User: The target is a bacterial DUF2185 domain-containing protein.

Target sequence: MAQRPTADFPPGYALASKRVAQQRRPVRFMYRESPDNEQDSGWRFFSGDEDQTYADDPDNIGLYSVGTIAEIDPSVIPFLNTEPPCAFERDRVDQSFRASEGYDFTPEELG

Starting minibinder: MKYKARLSEEQKELIKFIDEELERLSPYPVDPEEYFEEVGEPTIEELAEAAARLIKETRSSEVLRSAINLADRFGDFDKFFKALAKALKED

Modelled complex:
Amino acid sequence: MAQRPTADFPPGYALASKRVAQQRRPVRFMYRESPDNEQDSGWRFFSGDEDQTYADDPDNIGLYSVGTIAEIDPSVIPFLNTEPPCAFERDRVDQSFRASEGYDFTPEELG
Amino acid sequence: MKYKARLSEEQKELIKFIDEELERLSPYPVDPEEYFEEVGEPTIEELAEAAARLIKETRSSEVLRSAINLADRFGDFDKFFKALAKALKED
Repeated sequence: MAQRPTADFPPGYALASKRVAQQRRPVRFMYRESPDNEQDSGWRFFSGDEDQTYADDPDNIGLYSVGTIAEIDPSVIPFLNTEPPCAFERDRVDQSFRASEGYDFTPEELG
Repeated sequence: MKYKARLSEEQKELIKFIDEELERLSPYPVDPEEYFEEVGEPTIEELAEAAARLIKETRSSEVLRSAINLADRFGDFDKFFKALAKALKED
């Protein structure tokens, strides 16, 4: 089953909440951080109705292909090659994404 | 407010194991199509087990990279890396 070429998407896995990846909700918040290794695209995707408690539970977060997320919500595609660090958000799914100013990319251990 | 996805320590160790295997294996140039020509509709676990066997036989990082690329189509790297690491450690 050799179906999806990944030529137009960053290689590697993304993190995404199950609300996006399994319930197929559109993305309202996404960010890209520097990859930790060559298998990590750096992308993280959320439907926008999560909270930090939800995002802290690894059973709610999985490793998915960037292409899988793009299939669920094609509106992310124009942003996928943006260099890290970057973050984008929208208040409603019928809006364009805007840069999420002030997103804190600092490691969590300090804060 | 914005939130961050957090990996568990187990997920971090799993990812690190796969990355270390890529560094330990030899970069032999191989034809990726030779490894998975008869990819039917395996489960993610069957793919991982087949990949582990081929990696042990070839000792090639290119086989591992090819398996990761195929797992991309299943979309669940969490299950794939876990199954692959398990299969690599058993033999």

Expert: All structures and binding changes here are computed predictions, not experimental observations.

User: Tell me whether the p.Leu22Ala/p.Phe77Leu variant gains or loses affinity for the target.

Expert: It is predicted to lose affinity. Binder Ala22 hardly reaches target Gln39, which the leucine packed against. Binder Leu77 still meets target Tyr13, Leu63, Tyr64 and Ser65, but lacks phenylalanine's backbone hydrogen bond to Leu63. Either mutation could be responsible.

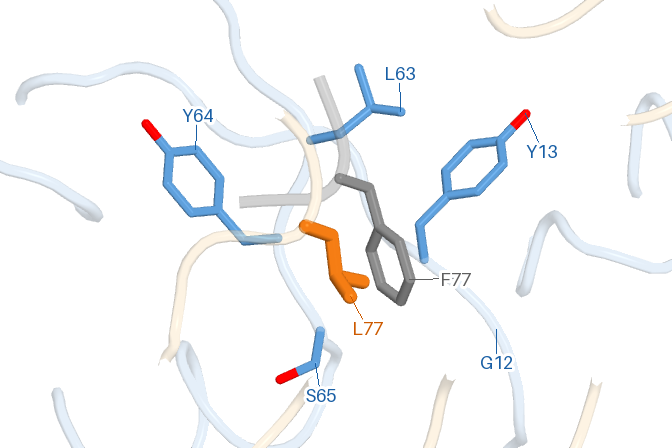
p.Phe77Leu near target Tyr13 and Leu63, with the old side chain gray, the new orange and target residues blue. In every panel, a dashed line is a polar contact in that particular model; only those that persist from model to model count as bonds in the text.

User: Is p.Tyr3Phe/p.Leu7Asp/p.Arg73Lys a stronger binder?

Expert: No, it is modelled as weaker. Binder Phe3 lacks the hydroxyl that bonded to target Glu50, and Lys73 loses arginine's contacts with target Met1 and Gln3. Binder Asp7 brings negative charge near target Asp36, probably causing repulsion.

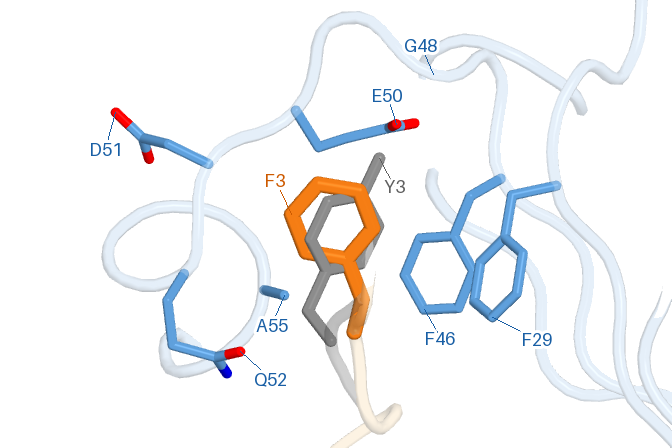
p.Tyr3Phe beside target Phe29, Phe46 and Glu50.

User: Should p.Gly40Tyr/p.Phe77Ile be avoided?

Expert: Yes, predicted binding drops sharply. No reliable bound arrangement emerges, so contacts cannot explain it. Binder Gly40 had no stable target contact, whereas Phe77 had several, but either replacement might be disruptive.

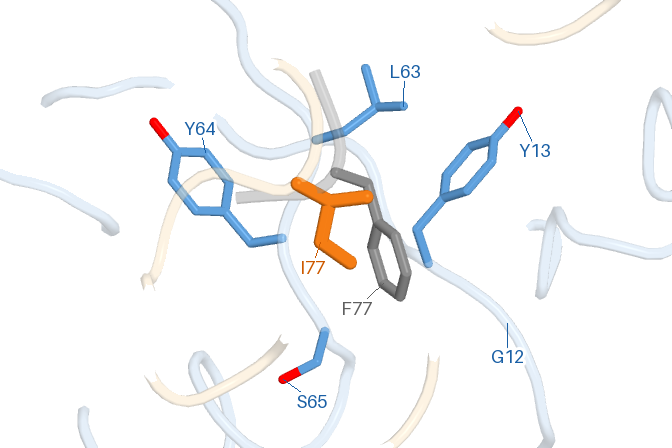
p.Phe77Ile with target Tyr13, Leu63 and Tyr64.

User: Is p.Phe77Tyr an upgrade?

Expert: Yes, a predicted upgrade, and it becomes the template, the design that mutations are made on. Binder Tyr77, in helix 5, keeps the ring's packing and the backbone bond to target Leu63, and also reaches target Gly12. The hydroxyl probably extends an already good fit.

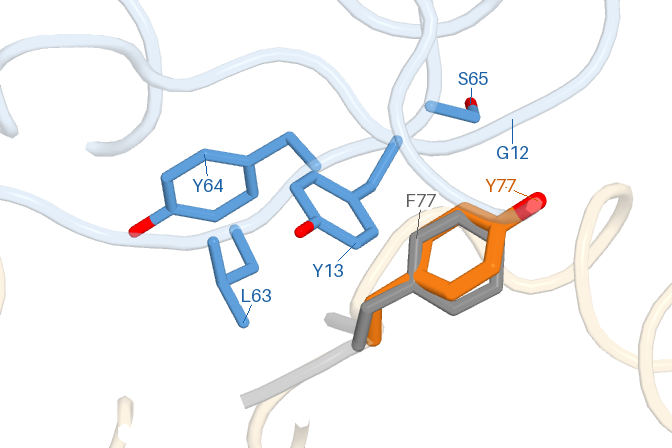
p.Phe77Tyr among target Gly12, Tyr13 and Leu63.

User: Does p.Tyr3Thr/p.Arg6Ser/p.Asp78Tyr gain or lose affinity?

Expert: Neither; computed affinity is about unchanged, so the template stays. Binder Thr3 packs less widely, Ser6 trades a salt bridge to target Asp56 for a hydrogen bond, and Tyr78 only grazes target Leu63. A new salt bridge from binder Lys4 to target Glu109 may compensate.

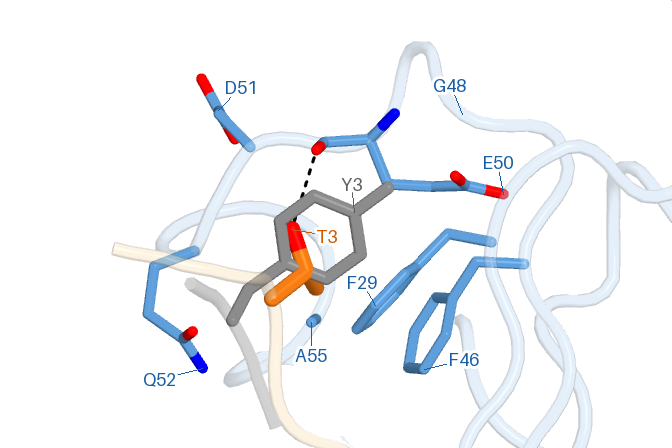
p.Tyr3Thr near target Phe46 and Glu50.

User: Is p.Lys2Arg/p.Phe36Trp/p.Tyr77Leu a stronger binder?

Expert: No, it is predicted to be weaker. Binder Arg2 packs closer to target Tyr103, and Trp36 has no lasting contact. Binder Leu77 loses target Gly12, Tyr64 and Ser65, while Gly75 loses its backbone bond to Ser65. Leucine may fill this site less well than a ring.

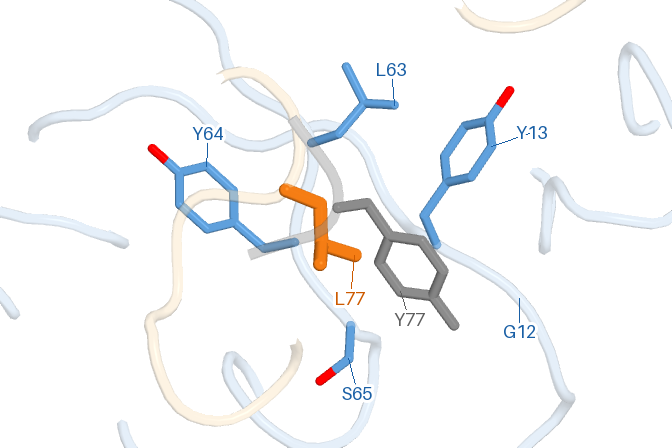
p.Tyr77Leu beside target Tyr13, Leu63 and Ser65.

User: Should p.Ala5Ser/p.Ile18Met be avoided?

Expert: Yes, modelled binding falls steeply. Binder Ala5, in the N-terminal loop, nestled against target Leu15, Phe46 and Ile61, with a backbone bond to Tyr31. Serine keeps none of this, perhaps because its hydroxyl suits that greasy patch poorly. Binder Met18 also loses a faint contact with target Gln39, so the blame is uncertain.

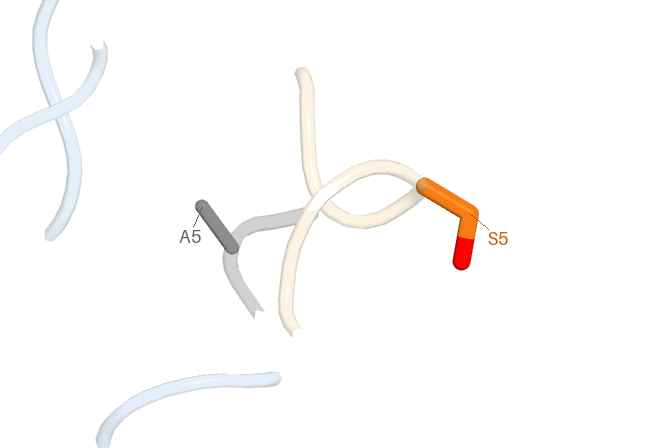
p.Ala5Ser, with the old binder overlaid on the new pose and no target residue near enough to draw.

User: Is p.Tyr3Pro/p.Leu7Lys an upgrade?

Expert: Yes, an expected upgrade, and the new template. Binder Pro3 gives up tyrosine's hydrogen bonds but still rests on target Phe29 and Phe46, possibly stiffening the loop. Binder Lys7 keeps contact with target Leu15 and forms a salt bridge to Asp36, despite nearby Arg44. Binder Lys2 also pairs with target Glu89. Neither mutation can be credited alone.

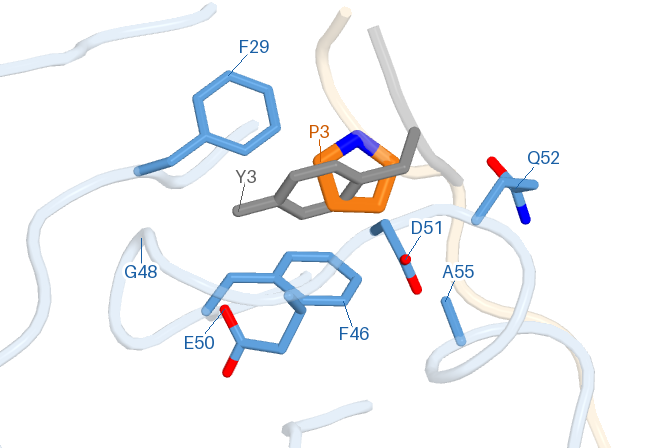
p.Tyr3Pro with target Phe29 and Phe46.

User: Tell me whether p.Lys4Met/p.Ile15Val/p.Asp19Tyr gains or loses affinity.

Expert: It loses a great deal of predicted affinity. Uncharged binder Met4 forfeits lysine's salt bridge to target Glu109 and hydrogen bonds to Tyr103 and Asp104. The shorter binder Val15 no longer reaches target Leu63, while Tyr19 still touches target Asn37.

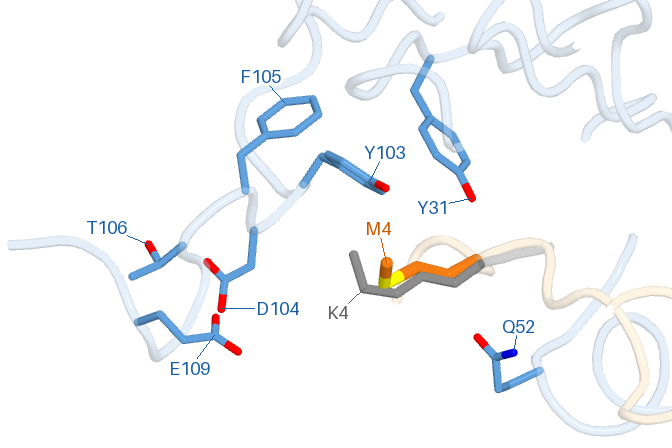
p.Lys4Met near target Tyr103, Asp104 and Glu109.

User: Is p.Asp72Asn a stronger binder?

Expert: No, it is computed to be weaker. Binder Asp72, in helix 4, made a backbone hydrogen bond to target Ser65; asparagine merely brushes Pro11, Gly12 and Ser65. The carboxylate may help seat this helix, though the contacts don't show how.

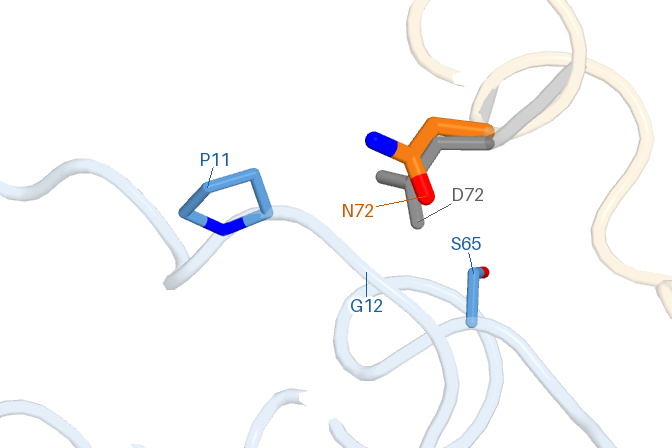
p.Asp72Asn beside target Pro11, Gly12 and Ser65.

User: Should p.Lys4Arg be avoided?

Expert: Not necessarily; it is predicted to be neutral, and the template keeps lysine. Binder Arg4 loses some packing and the bond to target Tyr103, but retains the links to Gln52, Asp104 and Glu109. Positive charge seems to be what matters.

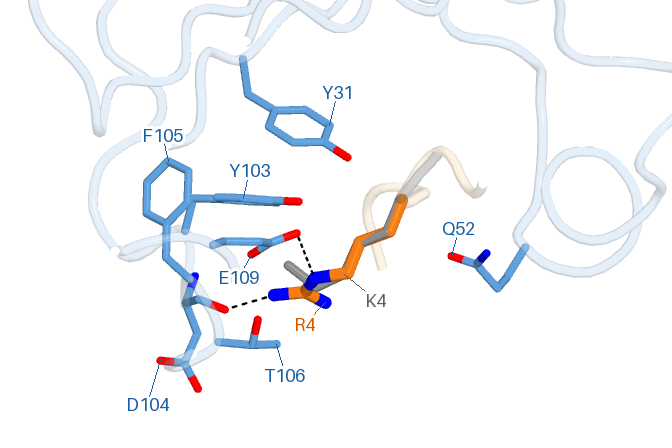
p.Lys4Arg with target Gln52, Asp104 and Glu109.

User: Is p.Ser8Phe/p.Leu22Asp/p.Arg73Asn an upgrade?

Expert: No, a major predicted downgrade. Binder Phe8 adds contact with target Ile61, but Gln11 loses its bond to that residue, suggesting crowding. Binder Asp22 puts like charge beside target Glu38, whose salt bridge to binder Arg65 disappears. Binder Asn73 removes a possible repulsion with target Arg4, evidently without compensating.

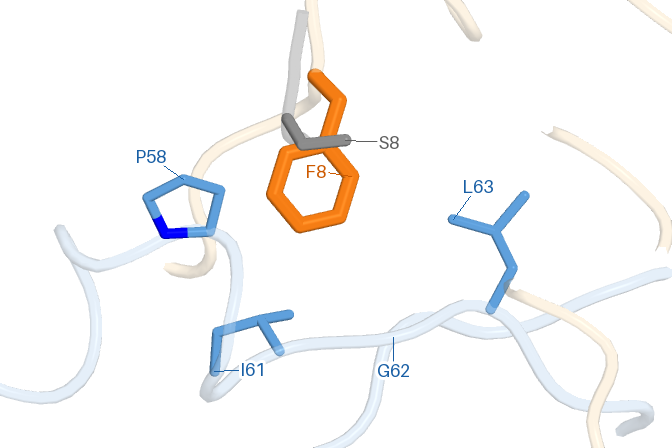
p.Ser8Phe near target Pro58 and Ile61.

User: Does p.Lys4Ile/p.Lys7Ile/p.Asp19Ser gain or lose affinity?

Expert: Modelled affinity falls a long way, and the binder shifts position. The isoleucines find hydrophobic contacts, and binder Ser19 hydrogen-bonds to target Asp36 and Asn37. However, the salt bridges to target Glu109 and Asp36 vanish, and those may have held the loop in register.

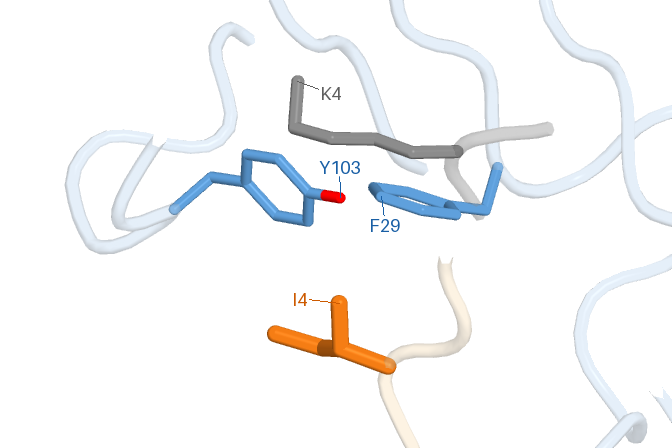
p.Lys4Ile with target Phe29 and Tyr103, the old binder overlaid on the new pose.

User: Is p.Ser8Leu/p.Gly75Tyr a stronger binder?

Expert: No, it is predicted to be much weaker. Binder Leu8 still touches target Pro58, but Gln11 again loses its bond to target Ile61. Binder Tyr75 lacks glycine's backbone bond to target Ser65, perhaps because this loop needs a shape that glycine adopts more easily.

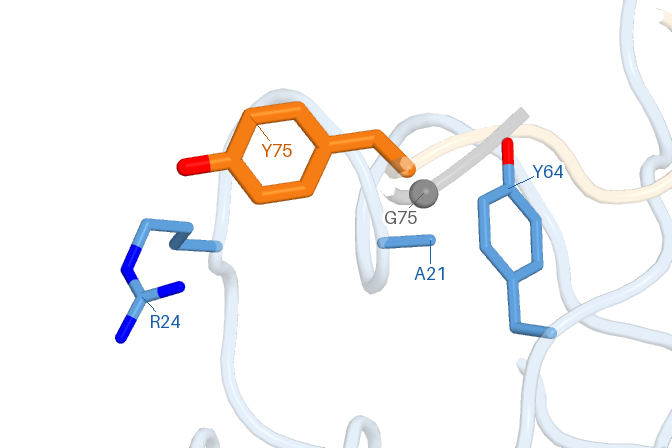
p.Gly75Tyr with target Ala21, Arg24 and Tyr64, the old binder overlaid on the new pose.

User: Should p.Asp19Asn/p.Ala50Leu/p.Phe74Tyr be avoided?

Expert: No, it boosts predicted binding and becomes the template. Binder Asn19, in helix 1, stays against target Asn37 and adds a hydrogen bond to Gln39; a neutral amide plausibly suits this acidic neighborhood. Binder Asp72 gains a bond to target Gly12. Binder Leu50 and Tyr74 make no lasting target contact, but could contribute indirectly.

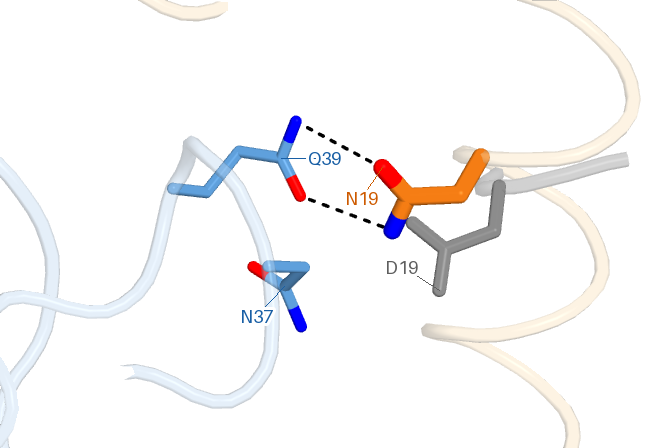
p.Asp19Asn beside target Asn37 and Gln39.

User: Is p.Lys2Arg/p.Asp78Glu an upgrade?

Expert: No, more of a predicted sidegrade, so it isn't kept. Both charges are conserved. Binder Arg2 retains the salt bridge to target Glu89 and adds a bond to Ser100, while Glu78 still bonds to target Leu63, now backbone to backbone.

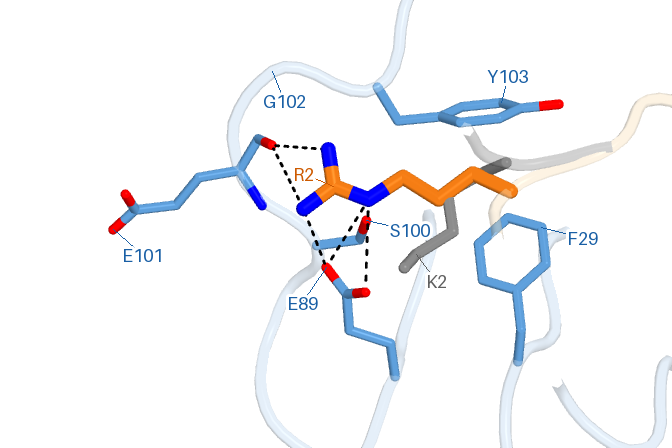
p.Lys2Arg near target Phe29, Glu89 and Ser100.

User: Tell me whether p.Lys7Arg/p.Tyr77Asn gains or loses affinity.

Expert: It loses heavily in the prediction, and the binder moves. Binder Arg7 pairs with target Glu33 as well as Asp36, but Asn77 touches only target Tyr64, giving up Gly12, Tyr13, Leu63 and Ser65. Losing the ring is the likelier cause.

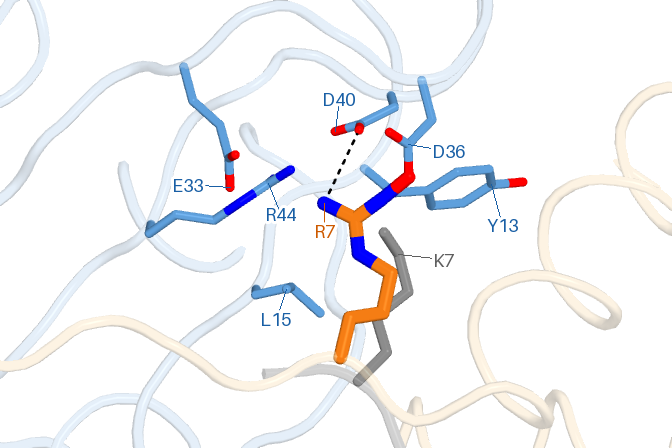
p.Lys7Arg with target Glu33, Asp36 and Arg44.

User: Which design is best overall?

Expert: The one carrying p.Tyr3Pro/p.Leu7Lys/p.Asp19Asn/p.Ala50Leu/p.Phe74Tyr/p.Phe77Tyr. It is predicted to bind far better than the start, with a confidently modelled interface.

Its sequence: MKPKARKSEEQKELIKFINEELERLSPYPVDPEEYFEEVGEPTIEELAELAARLIKETRSSEVLRSAINLADRYGDYDKFFKALAKALKED

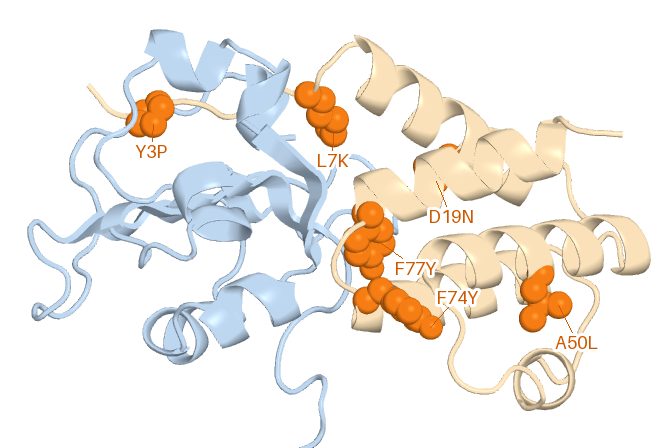
The final complex, with the target pale blue, the binder pale orange and changed side chains as orange spheres.

User: What does this target want from a binder?

Expert: The predictions favor two anchors. One is the binder's N-terminal loop, with positive side chains at positions 2, 4 and 7 facing target Glu89, Glu109 and Asp36, compact Pro3 and Ala5 against target Phe46, and small Ser8 beside target Pro58.

The other is an aromatic ring at binder position 77, preferably tyrosine, which joins Ile15 and Phe81 against target Tyr13 and Leu63. Binder Asp72 and Gly75 support it through backbone bonds to target Ser65, and Asn19 adds a bond to target Gln39.

The predictions disfavor asparagine at binder position 72. Less certainly, since these mutations came in combinations, they argue against nonaromatic residues at 77, uncharged ones at 4, serine at 5, bulk at 8 or 75, and acids at 7 or 22.